Target, the site-specific recombinase XerD from Alphaproteobacteria (possibly a single domain): MATLPIDRPVSPLRQRMIDDMTMRAMRSRTQHDYVRHVRAFAAFLRRSPDTATAEDVRRFQLHQREHGVGESVINGSVSALRFLFDVTLERPDLSRRPVLAHRPRSCLTY

Starting binder, a nanobody: DVQLQESGGGLVQAGGSLRLSCAASGSILGLYEPGWWRQAPGKEREFVARIRNGGDIKLADSVKGRFTISIDSAENTLALQMNRLKPEDTAVYYCFAITFDNYWGQGTQVTVSS

Co-folded model of the target and the binder:
Amino acid sequence: MATLPIDRPVSPLRQRMIDDMTMRAMRSRTQHDYVRHVRAFAAFLRRSPDTATAEDVRRFQLHQREHGVGESVINGSVSALRFLFDVTLERPDLSRRPVLAHRPRSCLTY
Amino acid sequence: DVQLQESGGGLVQAGGSLRLSCAASGSILGLYEPGWWRQAPGKEREFVARIRNGGDIKLADSVKGRFTISIDSAENTLALQMNRLKPEDTAVYYCFAITFDNYWGQGTQVTVSS
């Protein structure tokens, strides 16, 4: 159980994800980045991420693009969400849903 | 982000009852451990009650037998029924919930006069 102060309840899902990343020897910076990305997804959902659906993931990525989120941030969120769904939530059906944002610029010459 | 808004606080004589309500901007059934905390003057915020998905309820020992927590899914609200109120129950009561982060309401004052 987390050792956080009693007046700051801990999200069990967040703690489970942190534990999963630690067991895989992920670097502290990467863990912080993944947590930050999942927090943004949860804020978008207004629900716990374990309740997410494929449509929720689609809507989140559309929301990111509509709000001018950069491609590197979108791709970082893909990595974080794939980890969350595949490892922590054991939802491989959802882990393949996040789509990388990168597109070759050579295809848009005008 | 989740927004939580409390209502139903007020002044009541000892032995009386109040019912607090908390409205959520997202689905309350999608929240983890929605519940109530309280803070009396000069004290730290303390746990009062929470209800998990599936109906598992936990109450603080100081309120067992007097307080009841419930979810009204049709109205998308969390309720706290407070009976046999004591002056020691005087506090600001906060609605609380978790998704990946913690969310707090702004609080509603409950004052129990002797």
């Amino acid at each position: 159980m987390a050792t956080l102060p009693i007046d700051r309840p801990v999200s069990p899902l967040r703690q489970r994800m942190i534990d999963d990343m630690t067991m895989r020897a992920m670097r502290s910076r990467t863990q912080h980045d993944y947590v930050r990305h999942v927090r943004a997804f949860a804020a978008f959902l207004r629900r716990s991420p374990d309740t997410a659906t494929a449509e929720d993931v689609r809507r989140f990525q559309l929301h990111q693009r509509e709000h001018g989120v950069g491609e590197s941030v979108i791709n970082g969120s893909v990595s974080a969400l794939r980890f969350l769904f595949d490892v922590t939530l054991e939802r491989p059906d959802l882990s393949r849903r996040p789509v990388l944002a990168h597109r070759p610029r050579s295809c848009l010459t005008y | 982000d989740v927004q939580l808004q409390e209502s139903g606080g007020g002044l009541v004589q000892a032995g009386g009852s109040l019912r607090l309500s908390c409205a959520a901007s997202g689905s309350i059934l999608g929240l983890y451990e929605p519940g109530w905390w309280r803070q009396a003057p000069g004290k730290e915020r303390e746990f009062v009650a929470r209800i998990r998905n599936g109906g598992d309820i936990k109450l603080a020992d100081s309120v067992k037998g007097r307080f009841t927590i419930s979810i009204d899914s049709a109205e998308n609200t969390l309720a706290l029924q407070m009976n046999r109120l004591k002056p020691e129950d005087t506090a600001v009561y906060y609605c609380f919930a978790i998704t990946f982060d913690n969310y707090w309401g702004q609080g509603t004052q409950v004052t129990v006069s002797s």

The site combined a loop and helix start near the target's N-terminus (P9 to M17), a helical face around V35 to R39, and the loop running from R46 to P49. The binder met it mainly through CDR3, with help from CDR1 and the framework. Numbering runs sequentially along each chain and follows no antibody scheme. All structures and all effects of sequence changes were inferred by computation, and none was measured.

The first variant was L31→F, in CDR1, where the leucine only grazed target R46. Its predicted binding outlook was positive, and it became the current lead. The phenylalanine touched R46 just as lightly, so the contacts did not explain the gain.

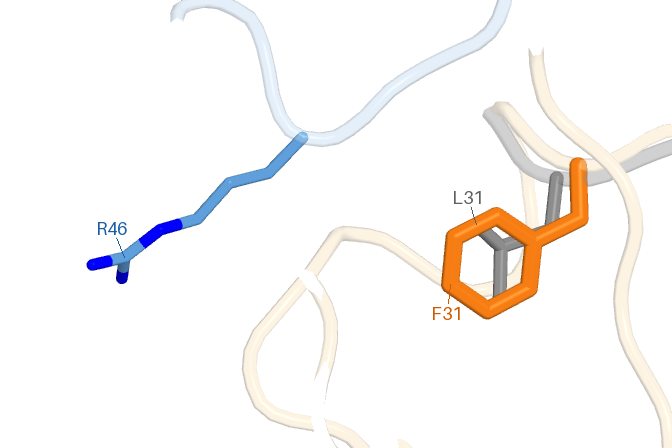
L31→F beside target R46, with the old side chain in gray, the new one in orange and target residues in blue. The close-ups each come from a single predicted structure, whose polar contacts are dashed; the text goes by what most predictions agree on, which may be fewer bonds.

T99→H replaced a CDR3 threonine that rested against target R47. Following this substitution, the complex showed severely impaired predicted binding. The binder could no longer be placed reliably, perhaps because the ring was too bulky for the space beside that loop.

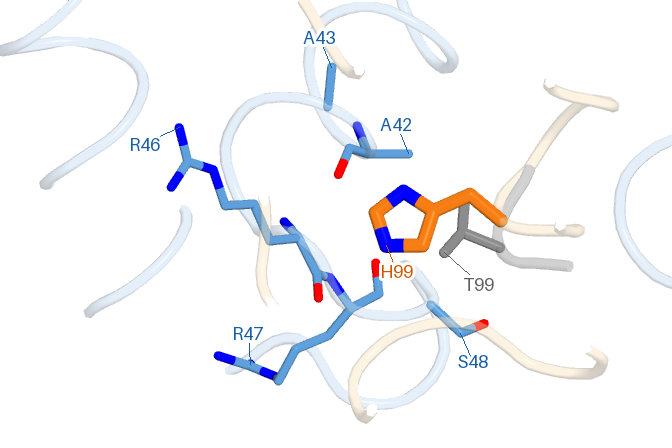
T99→H with target A42, A43 and R46 to S48.

N53→R changed a CDR2 asparagine that had no consistent contact with the target. In the model, it appeared to leave the binder better at binding, and it was carried forward. The arginine formed a salt bridge with target D50, probably because it supplied both the reach and the positive charge that asparagine lacked.

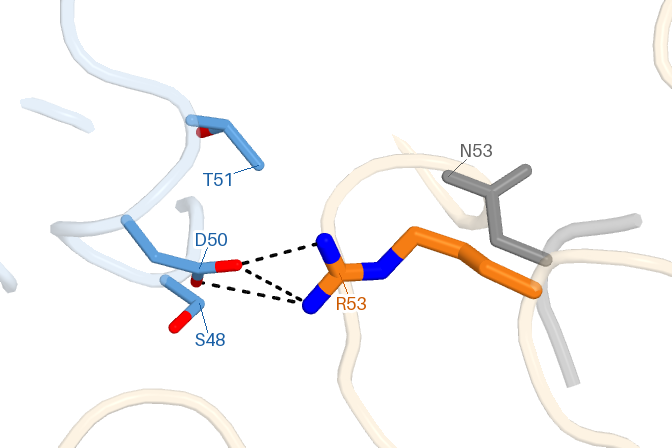
N53→R with target S48, D50 and T51.

N102→A removed a CDR3 amide that hydrogen-bonded to the backbone of target P9. Judged against the current lead, the predicted effect was neutral, and the lead stayed. Alanine packed against P9 instead, while binder T99 lost a backbone hydrogen bond to target S11. The amide seemed dispensable.

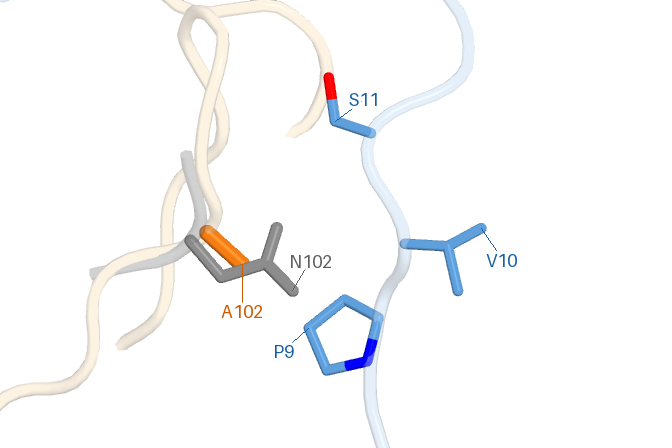
N102→A with target P9, V10 and S11.

F100→L + D101→G altered two CDR3 neighbours. The phenylalanine sat among target L13, R14, M17, V35, V38, R39 and P49, and the aspartate formed salt bridges with R14 and R39. The computed outlook was strongly negative, and no dependable pose emerged. Hydrophobic bulk and charge pairing had been reduced together, so their shares of the loss could not be separated.

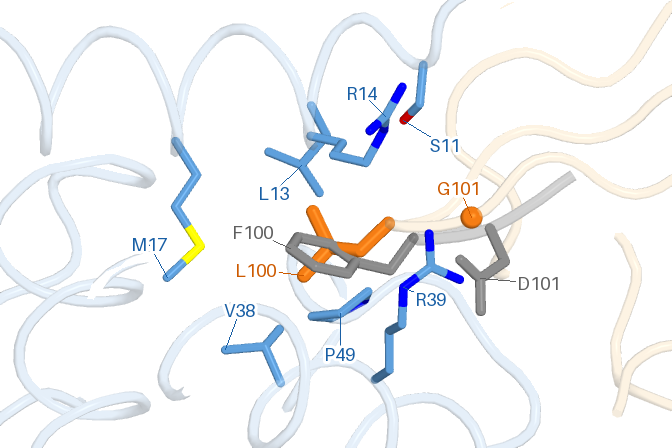
F100→L + D101→G with target L13, R14, M17, V38, R39 and P49.

I98→A shortened a CDR3 side chain that lay against target P9 and S11. The modelled complex showed improved binding, and this became the current lead. Alanine only brushed target S11, P12 and S48, but binder F100 gained a backbone hydrogen bond to target R14, and binder N102 now packed on S11. Some peripheral contacts disappeared. Removing bulk may have let the loop settle more favorably.

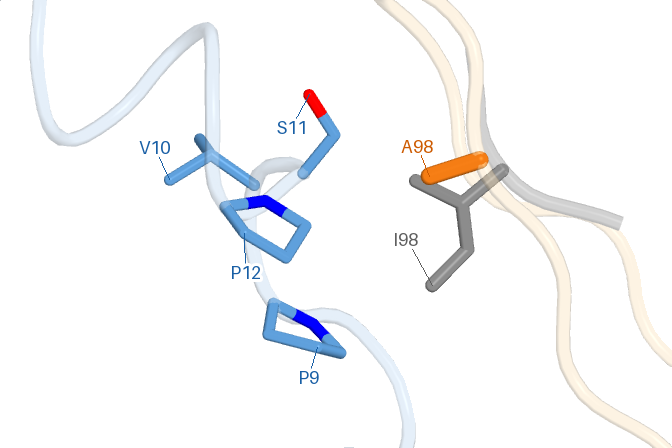
I98→A with target P9 to P12.

T99→S took a methyl group from the threonine lying against target R47 and S48. In the model, this left the binder far worse at binding. Serine kept the S48 contact and made hydrogen bonds involving target S11 and R47, but the packing on R47 went, as did binder F100's hydrogen bond to target R14. Given the histidine result, threonine's compact, branched shape probably mattered.

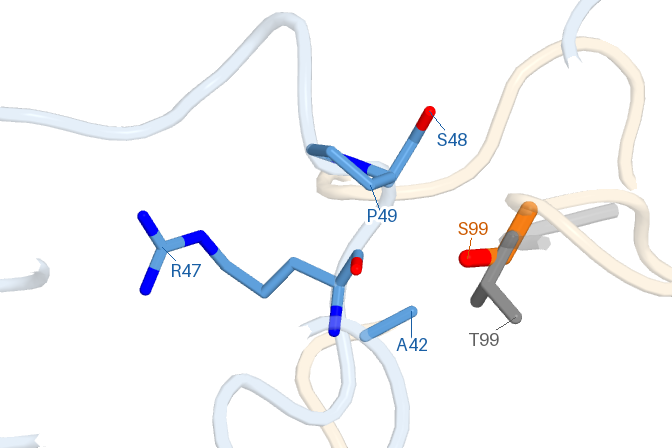
T99→S with target A42, R47, S48 and P49.

A98→S + N102→A changed an alanine in light contact with target S11, P12 and S48, and an asparagine that bonded to the P9 backbone and packed on S11. The predicted effect was an improvement, and both were kept. S98 packed on target S11 and A102 on V10. Binder T99 took over from F100 in making a backbone hydrogen bond to S11, and framework W104 packed on target P9. N102→A had been neutral in an earlier background, but serine was never tested alone, so the credit belonged to the pair.

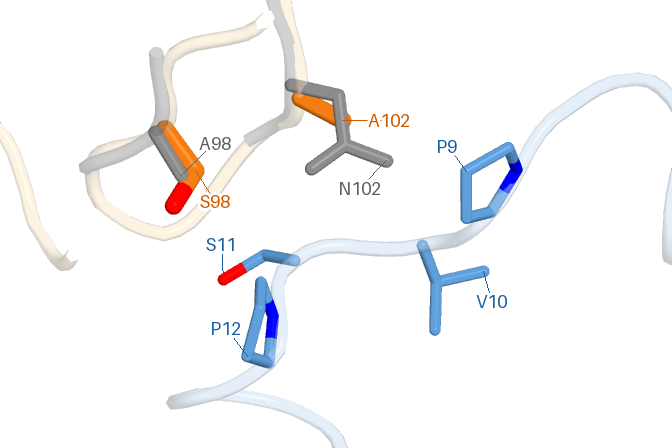
A98→S + N102→A with target P9 to P12.

L29→H replaced a CDR1 leucine that scarcely reached target T51. The predicted outlook was neutral, and the substitution was not adopted. Histidine made the same faint contact, as might be expected at the edge of an interface.

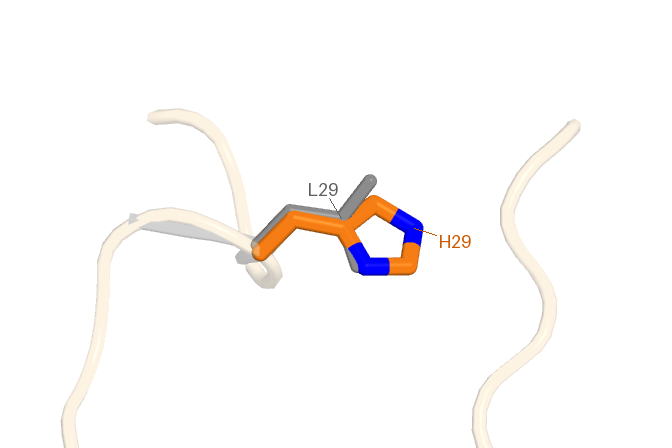
L29→H, with no target residue near enough to be drawn.

F100→P replaced the ring lodged between the target's helices, at a residue whose backbone also bonded to target R14. Predicted binding was greatly impaired. Proline kept that bond and touched target V38, R39, A42 and P49, but lost L13, M17 and V35. It was probably too short to fill the pocket.

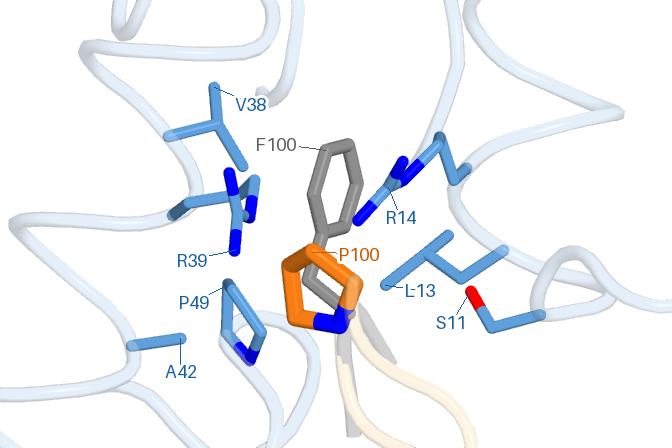
F100→P with target L13, R14, V38, R39, A42 and P49.

A102→D put an acid where alanine packed on target V10. The binder appeared worse at binding in the model. Aspartate hydrogen-bonded to the backbone of target V10 and S11, while binder T99 lost its bond to S11 and its packing on S48. Since the similarly sized asparagine had been tolerated, the cost may have come from holding a charge against the loop.

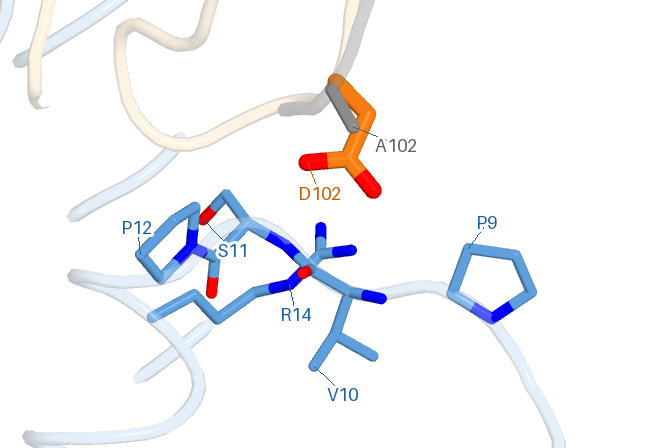
A102→D with target P9 to P12 and R14.

F31→I + Y32→R changed two CDR1 residues. The phenylalanine skimmed target S48, while the tyrosine packed on target P12, L13 and D50 and hydrogen-bonded to R16. The effect was a large reduction in predicted binding. I31 had no stable contact, and R32 traded the tyrosine's contacts for a salt bridge with D50. Binder F96, F100 and A102 also lost contacts, suggesting a wider shift that could not be assigned to either substitution.

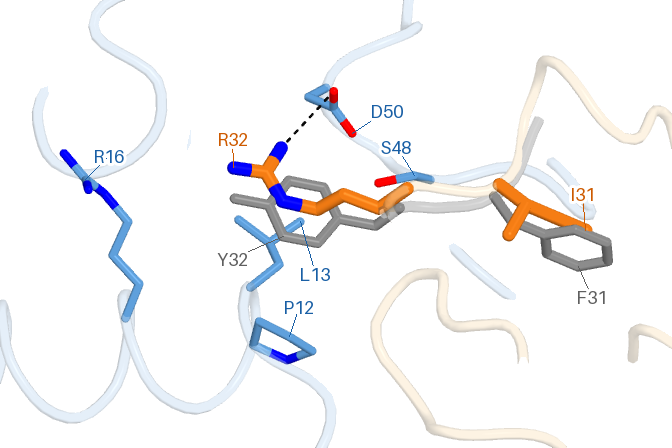
F31→I + Y32→R with target P12, L13, R16, S48 and D50.

S98→Q lengthened the side chain that sat against target S11. The modelled outlook was strongly negative. Glutamine hydrogen-bonded to S11 and packed on target P12, but binder F96 lost P12, and the bonds from binder Y32 to target R16 and from F100 to R14 broke. As with isoleucine, a larger residue here seemed to crowd the loop.

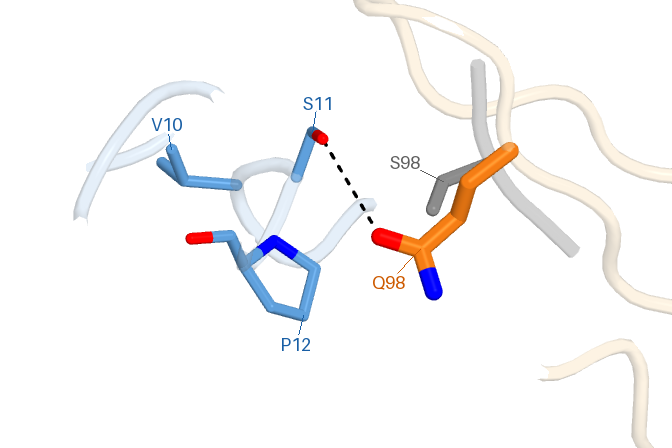
S98→Q with target V10, S11 and P12.

T99→E + F100→R introduced charges in place of the threonine touching target S11, R47 and S48 and the phenylalanine in the pocket. Predicted binding was badly impaired, and the binder's placement became uncertain. Either could have been responsible: glutamate lacks threonine's shape, and arginine is poorly suited to a largely nonpolar pocket flanked by target R14 and R39.

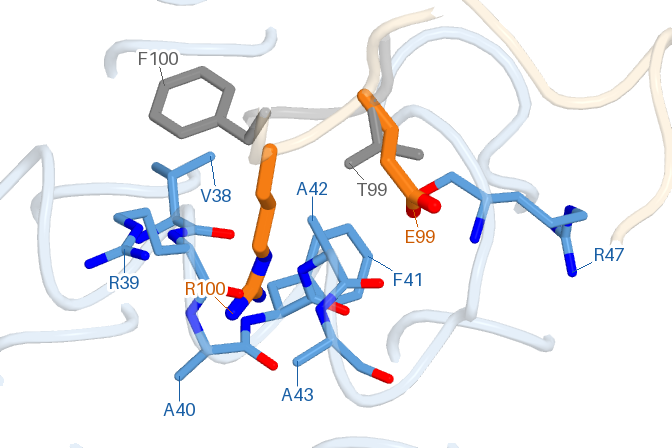
T99→E + F100→R laid onto the earlier design's pose, with target V38 to A43 and R47.

Y32→E replaced the tyrosine that spanned target P12, L13, R16 and D50. In the model, this left the binder worse at binding. Glutamate still packed on P12 and L13 and hydrogen-bonded to target S11 and the L13 backbone, but binder T99 lost its hold on S11 and S48. The long acid may have disturbed how CDR3 sat.

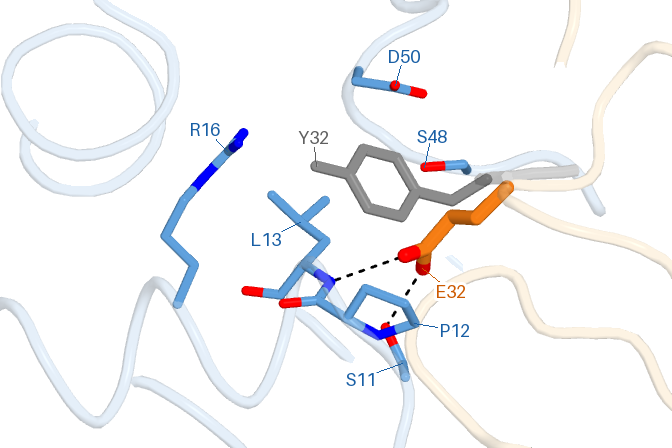
Y32→E with target S11, P12, L13, R16, S48 and D50.

R53→F removed the arginine that paired with target D50 and leaned on T51. Against the current lead, the effect was a reduction in predicted binding. Phenylalanine found no lasting contact, much like the original asparagine, which supported the salt bridge as the source of arginine's advantage.

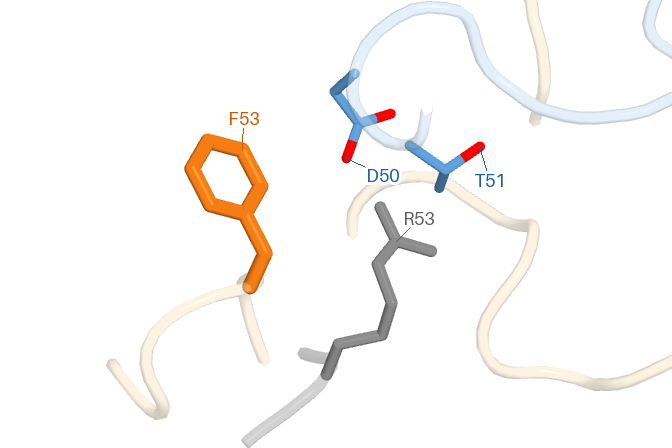
R53→F with target D50 and T51.

Y32→D put a shorter acid in place of the same tyrosine, with its contacts to target P12, L13, R16 and D50. The predicted outlook was neutral, and the lead was unchanged. Aspartate hydrogen-bonded to target S48, though it lay near the like charge of D50. Binder E33 picked up the packing on P12, and binder T99 lost its bond to S11 but kept S48. The ring was apparently replaceable, although the contacts did not fully explain why aspartate fared better than glutamate.

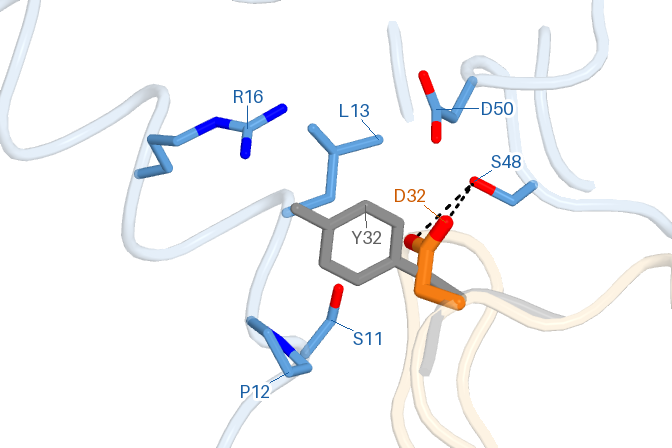
Y32→D with target S11, P12, L13, R16, S48 and D50.

F100→H placed a smaller, more polar ring in the pocket lined by target L13, M17, V35, V38 and P49. The complex showed sharply impaired predicted binding. Histidine kept the backbone bond to target R14 and packed on R14, V35, V38 and R39, but missed L13, M17 and P49. Aromaticity alone seemed insufficient without phenylalanine's size and hydrophobicity.

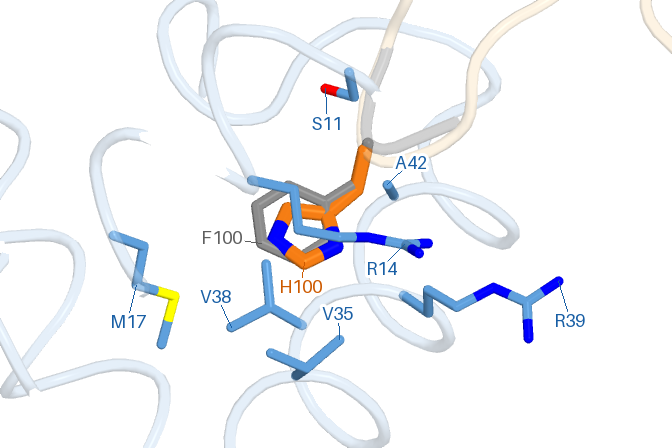
F100→H with target R14, M17, V35, V38, R39 and A42.

A102→Q enlarged the alanine resting on target V10. The modelled binder came out worse at binding. Glutamine made only glancing contact with target V10 and S11, and the backbone bond to S11 passed from binder T99 to F100. The longer side chain probably could not tuck against the loop.

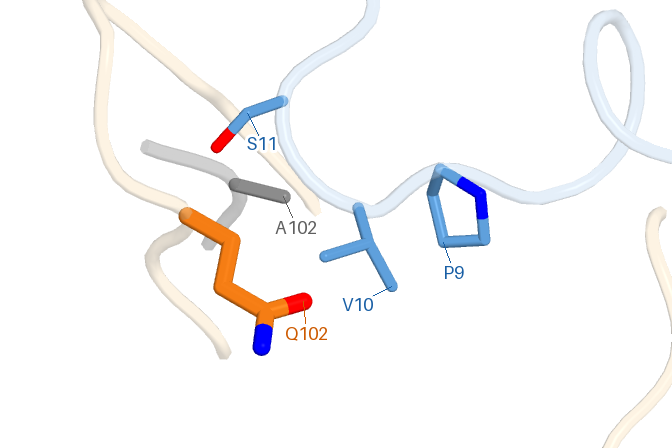
A102→Q with target P9, V10 and S11.

The best design overall came from the A98→S + N102→A variant. Relative to the start it carried L31→F + N53→R + I98→S + N102→A, and it was predicted to bind far better, with a confidently modelled interface.

Final binder: DVQLQESGGGLVQAGGSLRLSCAASGSILGFYEPGWWRQAPGKEREFVARIRRGGDIKLADSVKGRFTISIDSAENTLALQMNRLKPEDTAVYYCFASTFDAYWGQGTQVTVSS

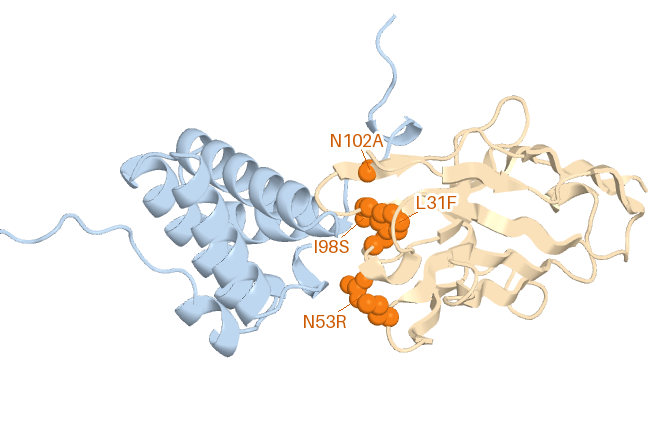
The final complex, with the target in pale blue, the binder in pale orange and side chains that differ from the start as orange spheres.

The predictions favored an interface built around CDR3, with phenylalanine at binder position 100 filling the target pocket of L13, M17, V35, V38 and P49, and threonine at 99 against target R47 and S48. Every variant that altered either fared far worse. Binder D101 paired with target R14 and R39, though it was never changed alone. Along the target's P9 to P12 stretch, small side chains were preferred: serine or alanine at binder 98 and alanine at 102, with framework W37 and W104 against P9. At the rim, the predictions favored arginine at binder 53 for target D50, phenylalanine at 31 for no evident reason, and tyrosine at 32, where aspartate did about as well. They argued against smaller or polar residues at 100, bulk at 98, aspartate or glutamine at 102, and glutamate at 32. Extra hydrogen bonds often failed to make up for a poorer fit.